Q: How can a binder grip a mostly helical surface where polar and charged side chains are interspersed with aromatic and aliphatic ones? The target is the bacterial ribosome-associated translation inhibitor RaiA, and the binder is a nanobody, each numbered sequentially along its chain.

Target: MMTHAITGKNIDLGPTFHQYIETELIKLKEKYHLKDIDAHVIFEKAPHHKFHMHIIFPINKTHILKAHSEHSEAYQSAHDAFTQMGRNIQRYKRRLHDHHKHHDNHKFPRKDQTLSA

Starting nanobody: EVQLLESGGGLVQPGGSLRLSCAASGRSASDASLGWFRQAPGKGREFVATISLTGSWTYYGDSVKGRFTISRDNSKNTAYLQMNSLRAEDTAVYYCAAKIVTPPGPGPPLPKYYWGQGTQVTVSS

Backbone model:
């Protein structure tokens, strides 16, 4: 299940840009095998021909991942924000995976502590 | 690849209503936004309406805003166009369109369109 809100600030988002954002969110869901997402994407036109994108991505009930970008070109700003979000998701999933692998086999770091040793 | 099948066209009196359907199938059908374009005799293709992949966002051409409503049923990959308060100038062949945008990059995405065969809508007094 994917729910999302896409908000333009000081800019009207067209159907192609909206579809771009939806496609990027679906790609993240599929690449990282996320079961449910509830994302909020804010795209803002700021002074001096700057575009900001903020992505608020609750990865689960207790963790929210955030990404932000700024660029003078709208699609580059969007690309940068989604690239950062992908890295944030990957980093989170690696930390979660490592904790699961070490929890049952390594209650303490192995360096100075061996089981029954 | 997306394949589109339109239905629901026909003859109707001015002020009447019709509902068009567009069933999408194929490998990429769930990755496509769905929409409608129309072409009257001797005119270019005119944008009518589009609905996003999830159904959360809709967009209408100025000539149909307030009279037409687009919706979709994602369990069937089917889009619907409810056409109310029809006028003679709505007479056209209505084409379902599926749009897939290219993978993201720094530039604007390059959309790829898939088209149905068209269904005739005739509004005659």
């Amino acid at each position: 299940m994917m729910t999302h809100a896409i908000t333009g600030k000081n800019i009207d988002l067209g159907p192609t840009f909206h579809q771009y954002i939806e496609t990027e969110l679906i790609k993240l869901k599929e690449k990282y095998h996320l079961k449910d997402i509830d994302a909020h994407v804010i795209f803002e036109k700021a002074p001096h021909h700057k575009f900001h994108m903020h992505i608020i991505f609750p990865i689960n009930k207790t963790h929210i991942l955030k990404a932000h970008s700024e660029h003078s070109e709208a699609y580059q700003s969007a690309h940068d924000a989604f690239t950062q979000m992908g890295r944030n998701i990957q980093r989170y999933k690696r930390r979660l995976h490592d904790h699961h692998k070490h929890h049952d086999n390594h209650k303490f770091p192995r360096k100075d502590q061996t089981l029954s040793a | 690849e997306v394949q589109l099948l339109e239905s629901g066209g026909g003859l109707v009196q001015p002020g009447g209503s019709l509902r068009l359907s567009c069933a999408a199938s194929g490998r990429s059908a769930s990755d496509a936004s769905l929409g409608w374009f129309r072409q009257a005799p001797g005119k270019g293709r005119e944008f009518v309406a589009t609905i996003s992949l999830t159904g959360s966002w809709t967009y209408y051409g100025d000539s149909v805003k307030g009279r037409f409503t687009i919706s979709r049923d994602n369990s069937k990959n089917t889009a619907y166009l409810q056409m109310n308060s029809l006028r003679a100038e709505d007479t056209a062949v209505y084409y379902c369109a599926a749009k897939i945008v290219t993978p993201p990059g720094p530039g604007p995405p390059l959309p790829k369109y898939y088209w149905g065969q068209g269904t005739q809508v005739t509004v005659s007094s």

A: It must supply hydrogen-bond partners and nonpolar packing side by side. All structures and outcomes here come from computation, not from experiment.

Q: What does the mutation P111→I do in the nanobody's CDR3?

A: Predicted affinity increases, making this the working design. The proline has no lasting target contact, while isoleucine grazes target T16. Elsewhere, binder L53, V101 and Y59 gain contacts with target Q19, Y20 and H18, respectively, although binder S56 loses its hydrogen bonds and W57 leaves target P15. The benefit may come from the interface resettling.

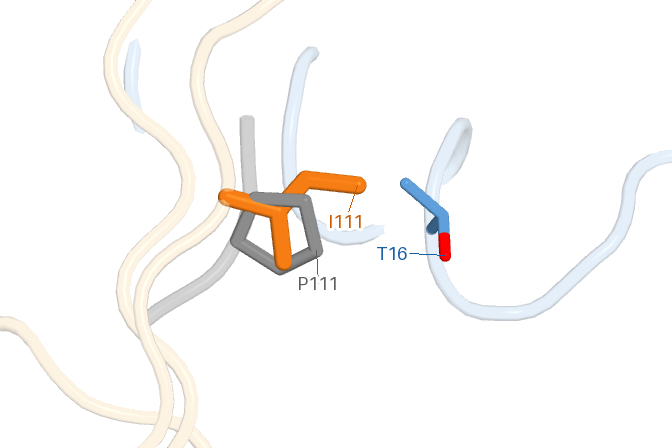
P111→I beside target T16, with the old side chain in gray, the new one in orange and target residues in blue. Dashes in these pictures mark polar contacts in a single prediction; the description keeps to bonds found in a majority of the models.

Q: What about L53→F in CDR2?

A: It is expected to be a weaker binder. Leucine rests against target Q19, E22 and T23, and its backbone hydrogen-bonds to E22. Phenylalanine yields no reliable model of the complex, so poor accommodation of the ring is only a guess.

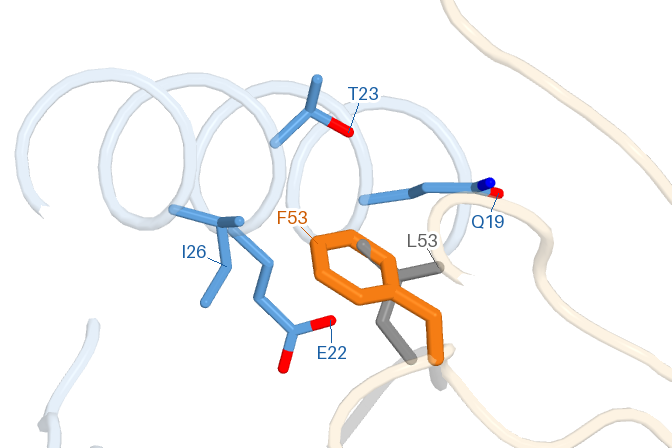
L53→F with target Q19, E22, T23 and I26.

Q: And L53→V?

A: Predicted affinity is about the same, so leucine stays. Valine keeps the backbone bond and the contact with target Q19, but trades packing on E22 and T23 for I26. Binder W57 adds a hydrogen bond to target H4. Gains and losses seem to cancel.

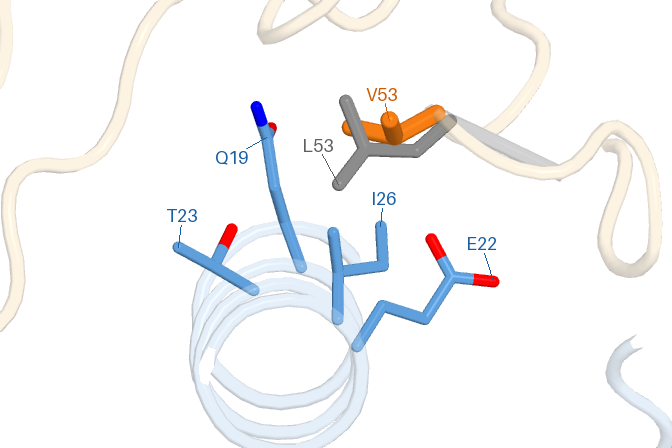
L53→V with target Q19, E22, T23 and I26.

Q: How does L53→I compare?

A: It is predicted to bind better and joins the working design. Isoleucine exchanges target T23 for I26 while retaining Q19, E22 and the backbone bond. The backbone of binder T54 now bonds to E22 too. Branched like valine but a carbon larger, isoleucine apparently reaches I26 without giving up packing on E22.

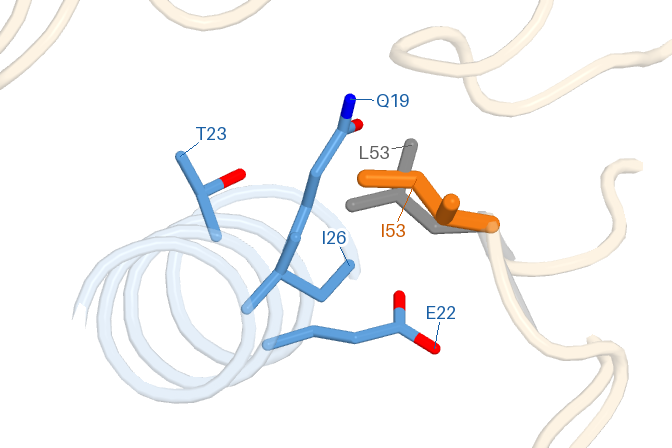
L53→I with target Q19, E22, T23 and I26.

Q: What happens with V101→Y in CDR3?

A: The calculation strongly disfavors it. Valine nestles against target Q19 and Y20, whereas the tyrosine variant cannot be placed with confidence. A large ring may simply not fit against this part of the helix.

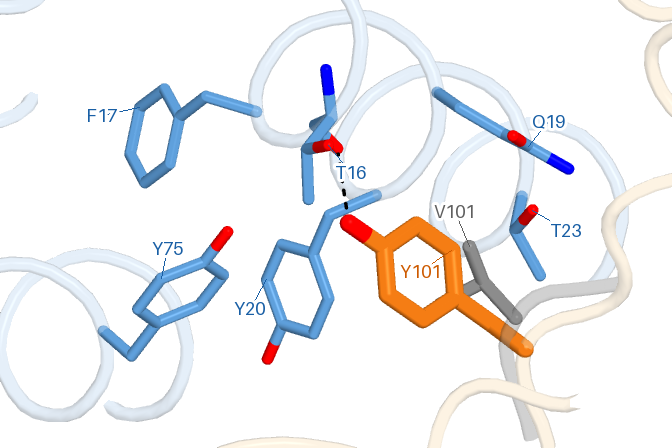
V101→Y with target T16, Q19, Y20, T23 and Y75.

Q: Does D31→S in CDR1 matter?

A: The prediction hardly moves, and aspartate is retained. Both residues merely brush target Q19, suggesting that the negative charge contributes little.

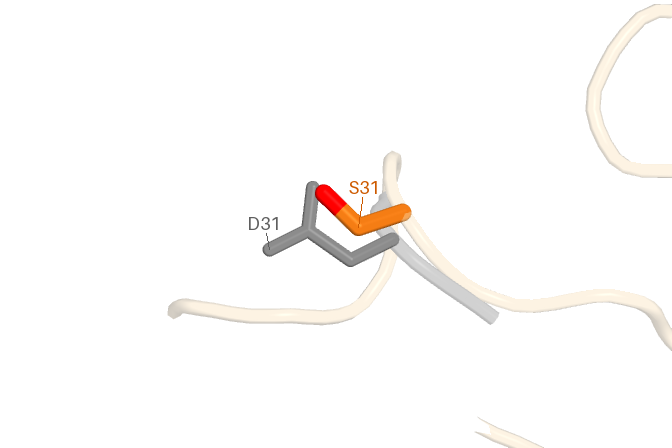
D31→S, with no target residue near enough to be drawn.

Q: What does G55→A do in CDR2?

A: Expected binding is essentially unchanged, so glycine stays. Either residue makes only glancing contact with target E22, and the added methyl group finds nothing substantial to pack against.

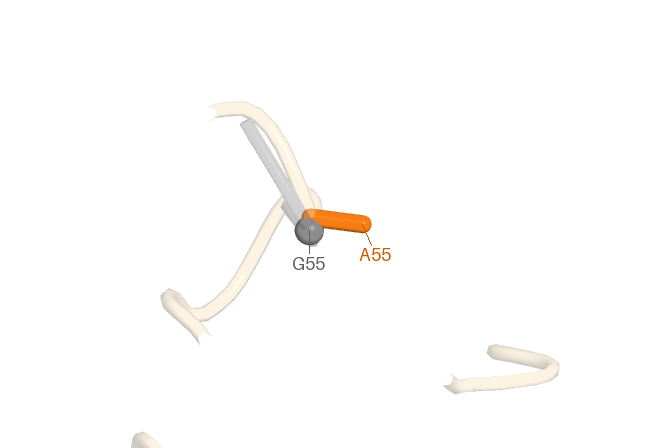
G55→A, with no target residue near enough to be drawn.

Q: And G55→K?

A: This is also neutral in the calculation and is not kept. Lysine could in principle pair with target E22, but like glycine it only skims that residue. A nearby opposite charge does not guarantee a salt bridge.

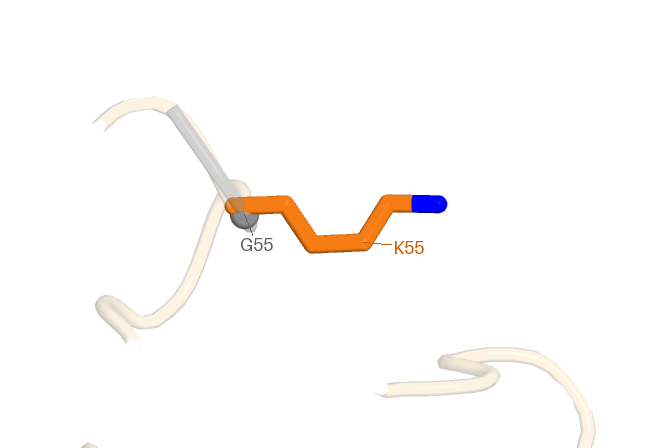
G55→K, with no target residue near enough to be drawn.

Q: How does G105→V fare in CDR3?

A: Predicted affinity holds steady, and the working design is unchanged. Glycine and valine both sit at the fringe of target H79, so the extra nonpolar surface seems to go unused.

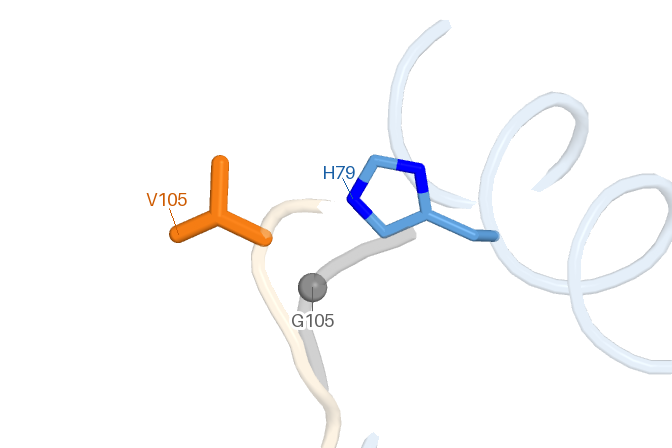
G105→V beside target H79.

Q: What is the effect of T54→Y in CDR2?

A: It is predicted to destabilize the complex. Threonine packs against target H4 and E22 and bonds to E22 through both backbone and side chain. Tyrosine extends the packing to M2 and I26 but loses the side-chain bond. A well-placed hydroxyl beside that carboxylate appears to be worth more than a broader footprint.

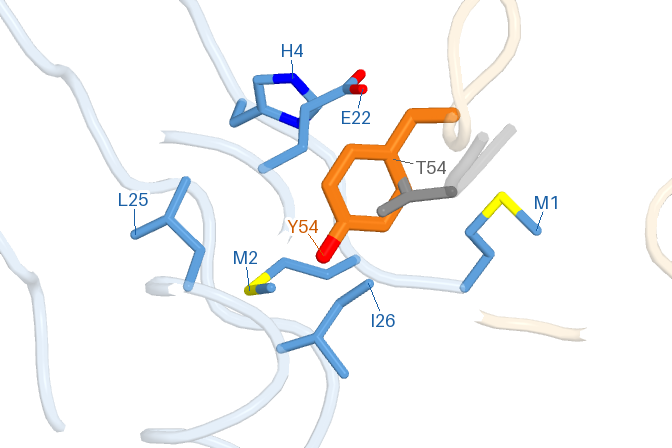
T54→Y with target M2, H4, E22 and I26.

Q: What about P104→R in CDR3?

A: Predicted affinity increases greatly, and the mutation enters the working design. Proline lies against target Y20, yet arginine makes no persistent contact, even with E24 nearby. Instead, the backbone of binder G105 gains a hydrogen bond to target H79, binder T50 meets target P15, and binder S56 bonds to target E22. Removing the proline may let the loop settle differently, though arginine's own contacts do not explain the gain.

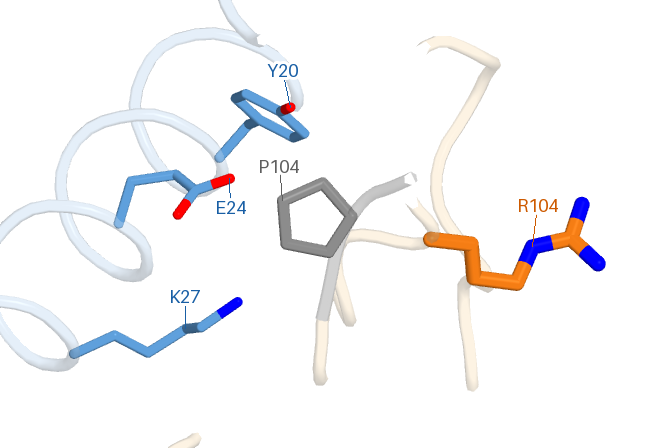
P104→R with target Y20, E24 and K27.

Q: And the same substitution next door, P103→R?

A: This is expected to be a much weaker binder. Proline packs along target Y20, T23 and E24. Arginine keeps Y20 but leaves the other two, reaching H79 and hydrogen-bonding to the backbone of Y75, while binder T54 adds packing on target E22. These additions apparently cannot replace a compact, rigid ring seated on the helix.

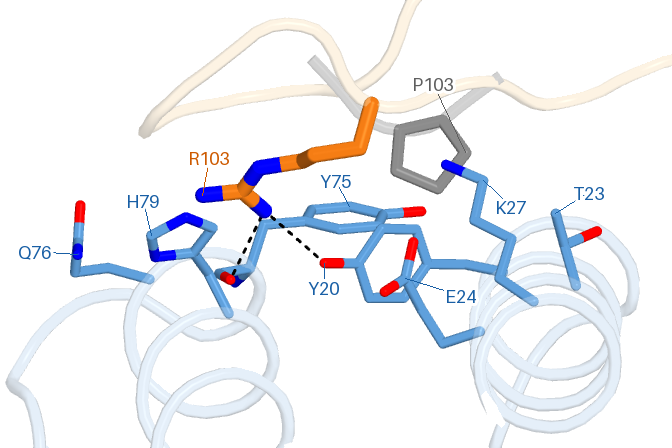
P103→R with target Y20, T23, E24, Y75 and H79.

Q: What does K99→G do in CDR3?

A: Predicted affinity decreases sharply. Lysine hydrogen-bonds to target T16 through its side chain and to Q19 through its backbone, and glycine preserves only the latter. The missing T16 bond is a likely cause, perhaps compounded by a looser loop.

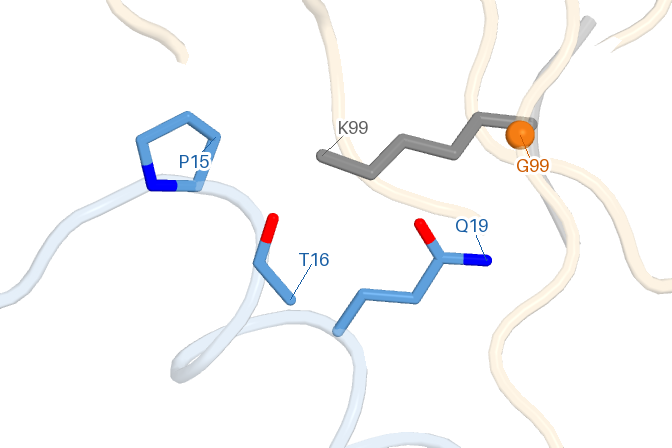
K99→G with target P15, T16 and Q19.

Q: How about W57→Y in CDR2?

A: The calculation has no clear preference, so tryptophan remains. It covers target P15 and H18, whereas tyrosine keeps H18, packs against I6 and bonds to the I6 backbone. Binder S56 meanwhile loses its bonds to target H4 and E22, which may offset the new contacts.

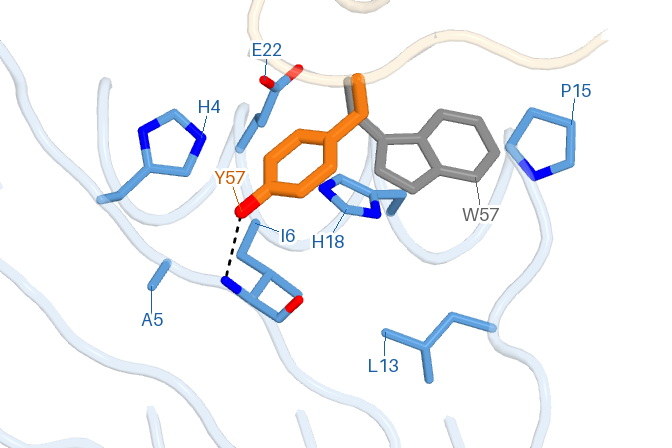
W57→Y with target H4, I6, P15, H18 and E22.

Q: What happens with I53→R in CDR2?

A: It is predicted to bind worse. Arginine retains target I26 and the backbone bond to E22 and adds a hydrogen bond to T23, but gives up packing on Q19 and E22. Binder T54 shifts its packing from target H4 to E22, and S56 loses its bond to H4. A long charged chain seems to suit this spot less than a compact aliphatic one.

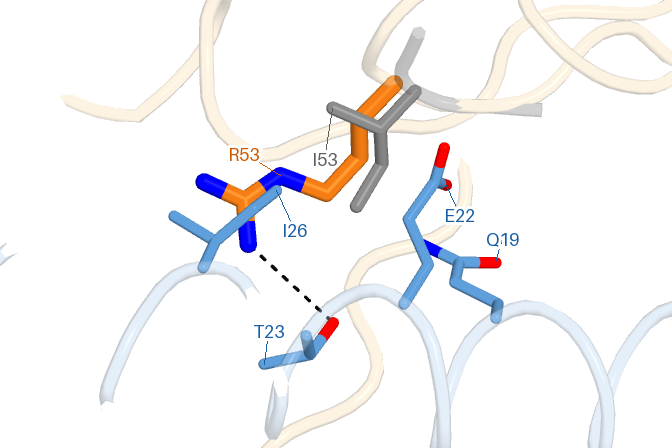
I53→R with target Q19, E22, T23 and I26.

Q: And S56→I in CDR2?

A: Expected affinity stays about level, and serine is kept. Its hydrogen bonds to target H4 and E22 give way to isoleucine packing on T3 and H4. Binder W57 gains contacts with target H4 and A5, and T54 with E22, while binder T50 leaves target P15. The polar and nonpolar arrangements appear roughly equivalent.

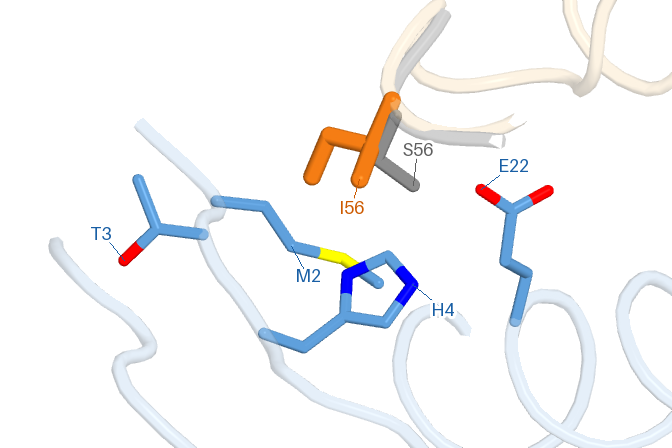
S56→I with target M2, T3, H4 and E22.

Q: Which design comes out best overall?

A: The one carrying P111→I + L53→I + P104→R. It has a confidently modelled interface and is predicted to bind far better than the starting nanobody.

Final nanobody: EVQLLESGGGLVQPGGSLRLSCAASGRSASDASLGWFRQAPGKGREFVATISITGSWTYYGDSVKGRFTISRDNSKNTAYLQMNSLRAEDTAVYYCAAKIVTPRGPGPPLIKYYWGQGTQVTVSS

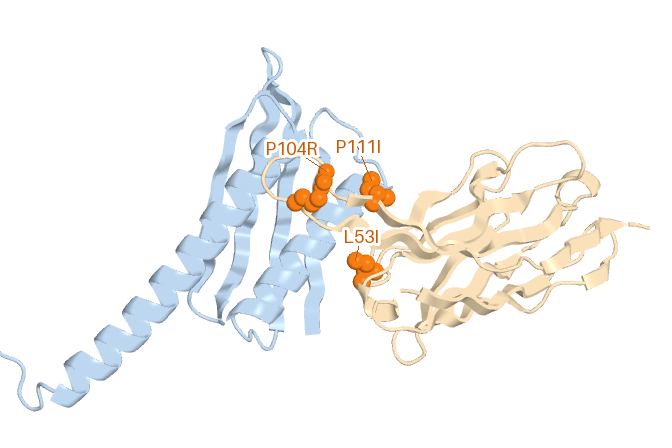
The whole final complex, with the target in pale blue, the binder in pale orange and the side chains that differ from the start as orange spheres.

Q: What, then, does this target want from a binder?

A: The predictions favor hydrogen bonds to its polar groups, surrounded by compact packing. Target E22 is the hub for CDR2, accepting bonds from binder S52, T54 and S56 and from the backbone at 53 and 54. Isoleucine is the best residue tried at 53, spanning target Q19, E22 and I26. Binder W57 and Y59 cover target P15, with tyrosine an acceptable alternative at 57, as isoleucine is at 56.

In CDR3, the predictions favor K99 bonding to target T16, I111 packing beside it, and small nonpolar V101 and P103 against target Y20. Binder P109 rests on target Y20 and Y75, and the loop's backbone bonds to Q76 and H79. Arginine is preferred to proline at 104, possibly for its effect on loop shape.

The substitutions tried at binder positions 31, 55 and 105 offer no predicted gain. The calculations argue against aromatic rings at 53, 54 and 101, arginine at 53 or 103, and removing the lysine side chain at 99.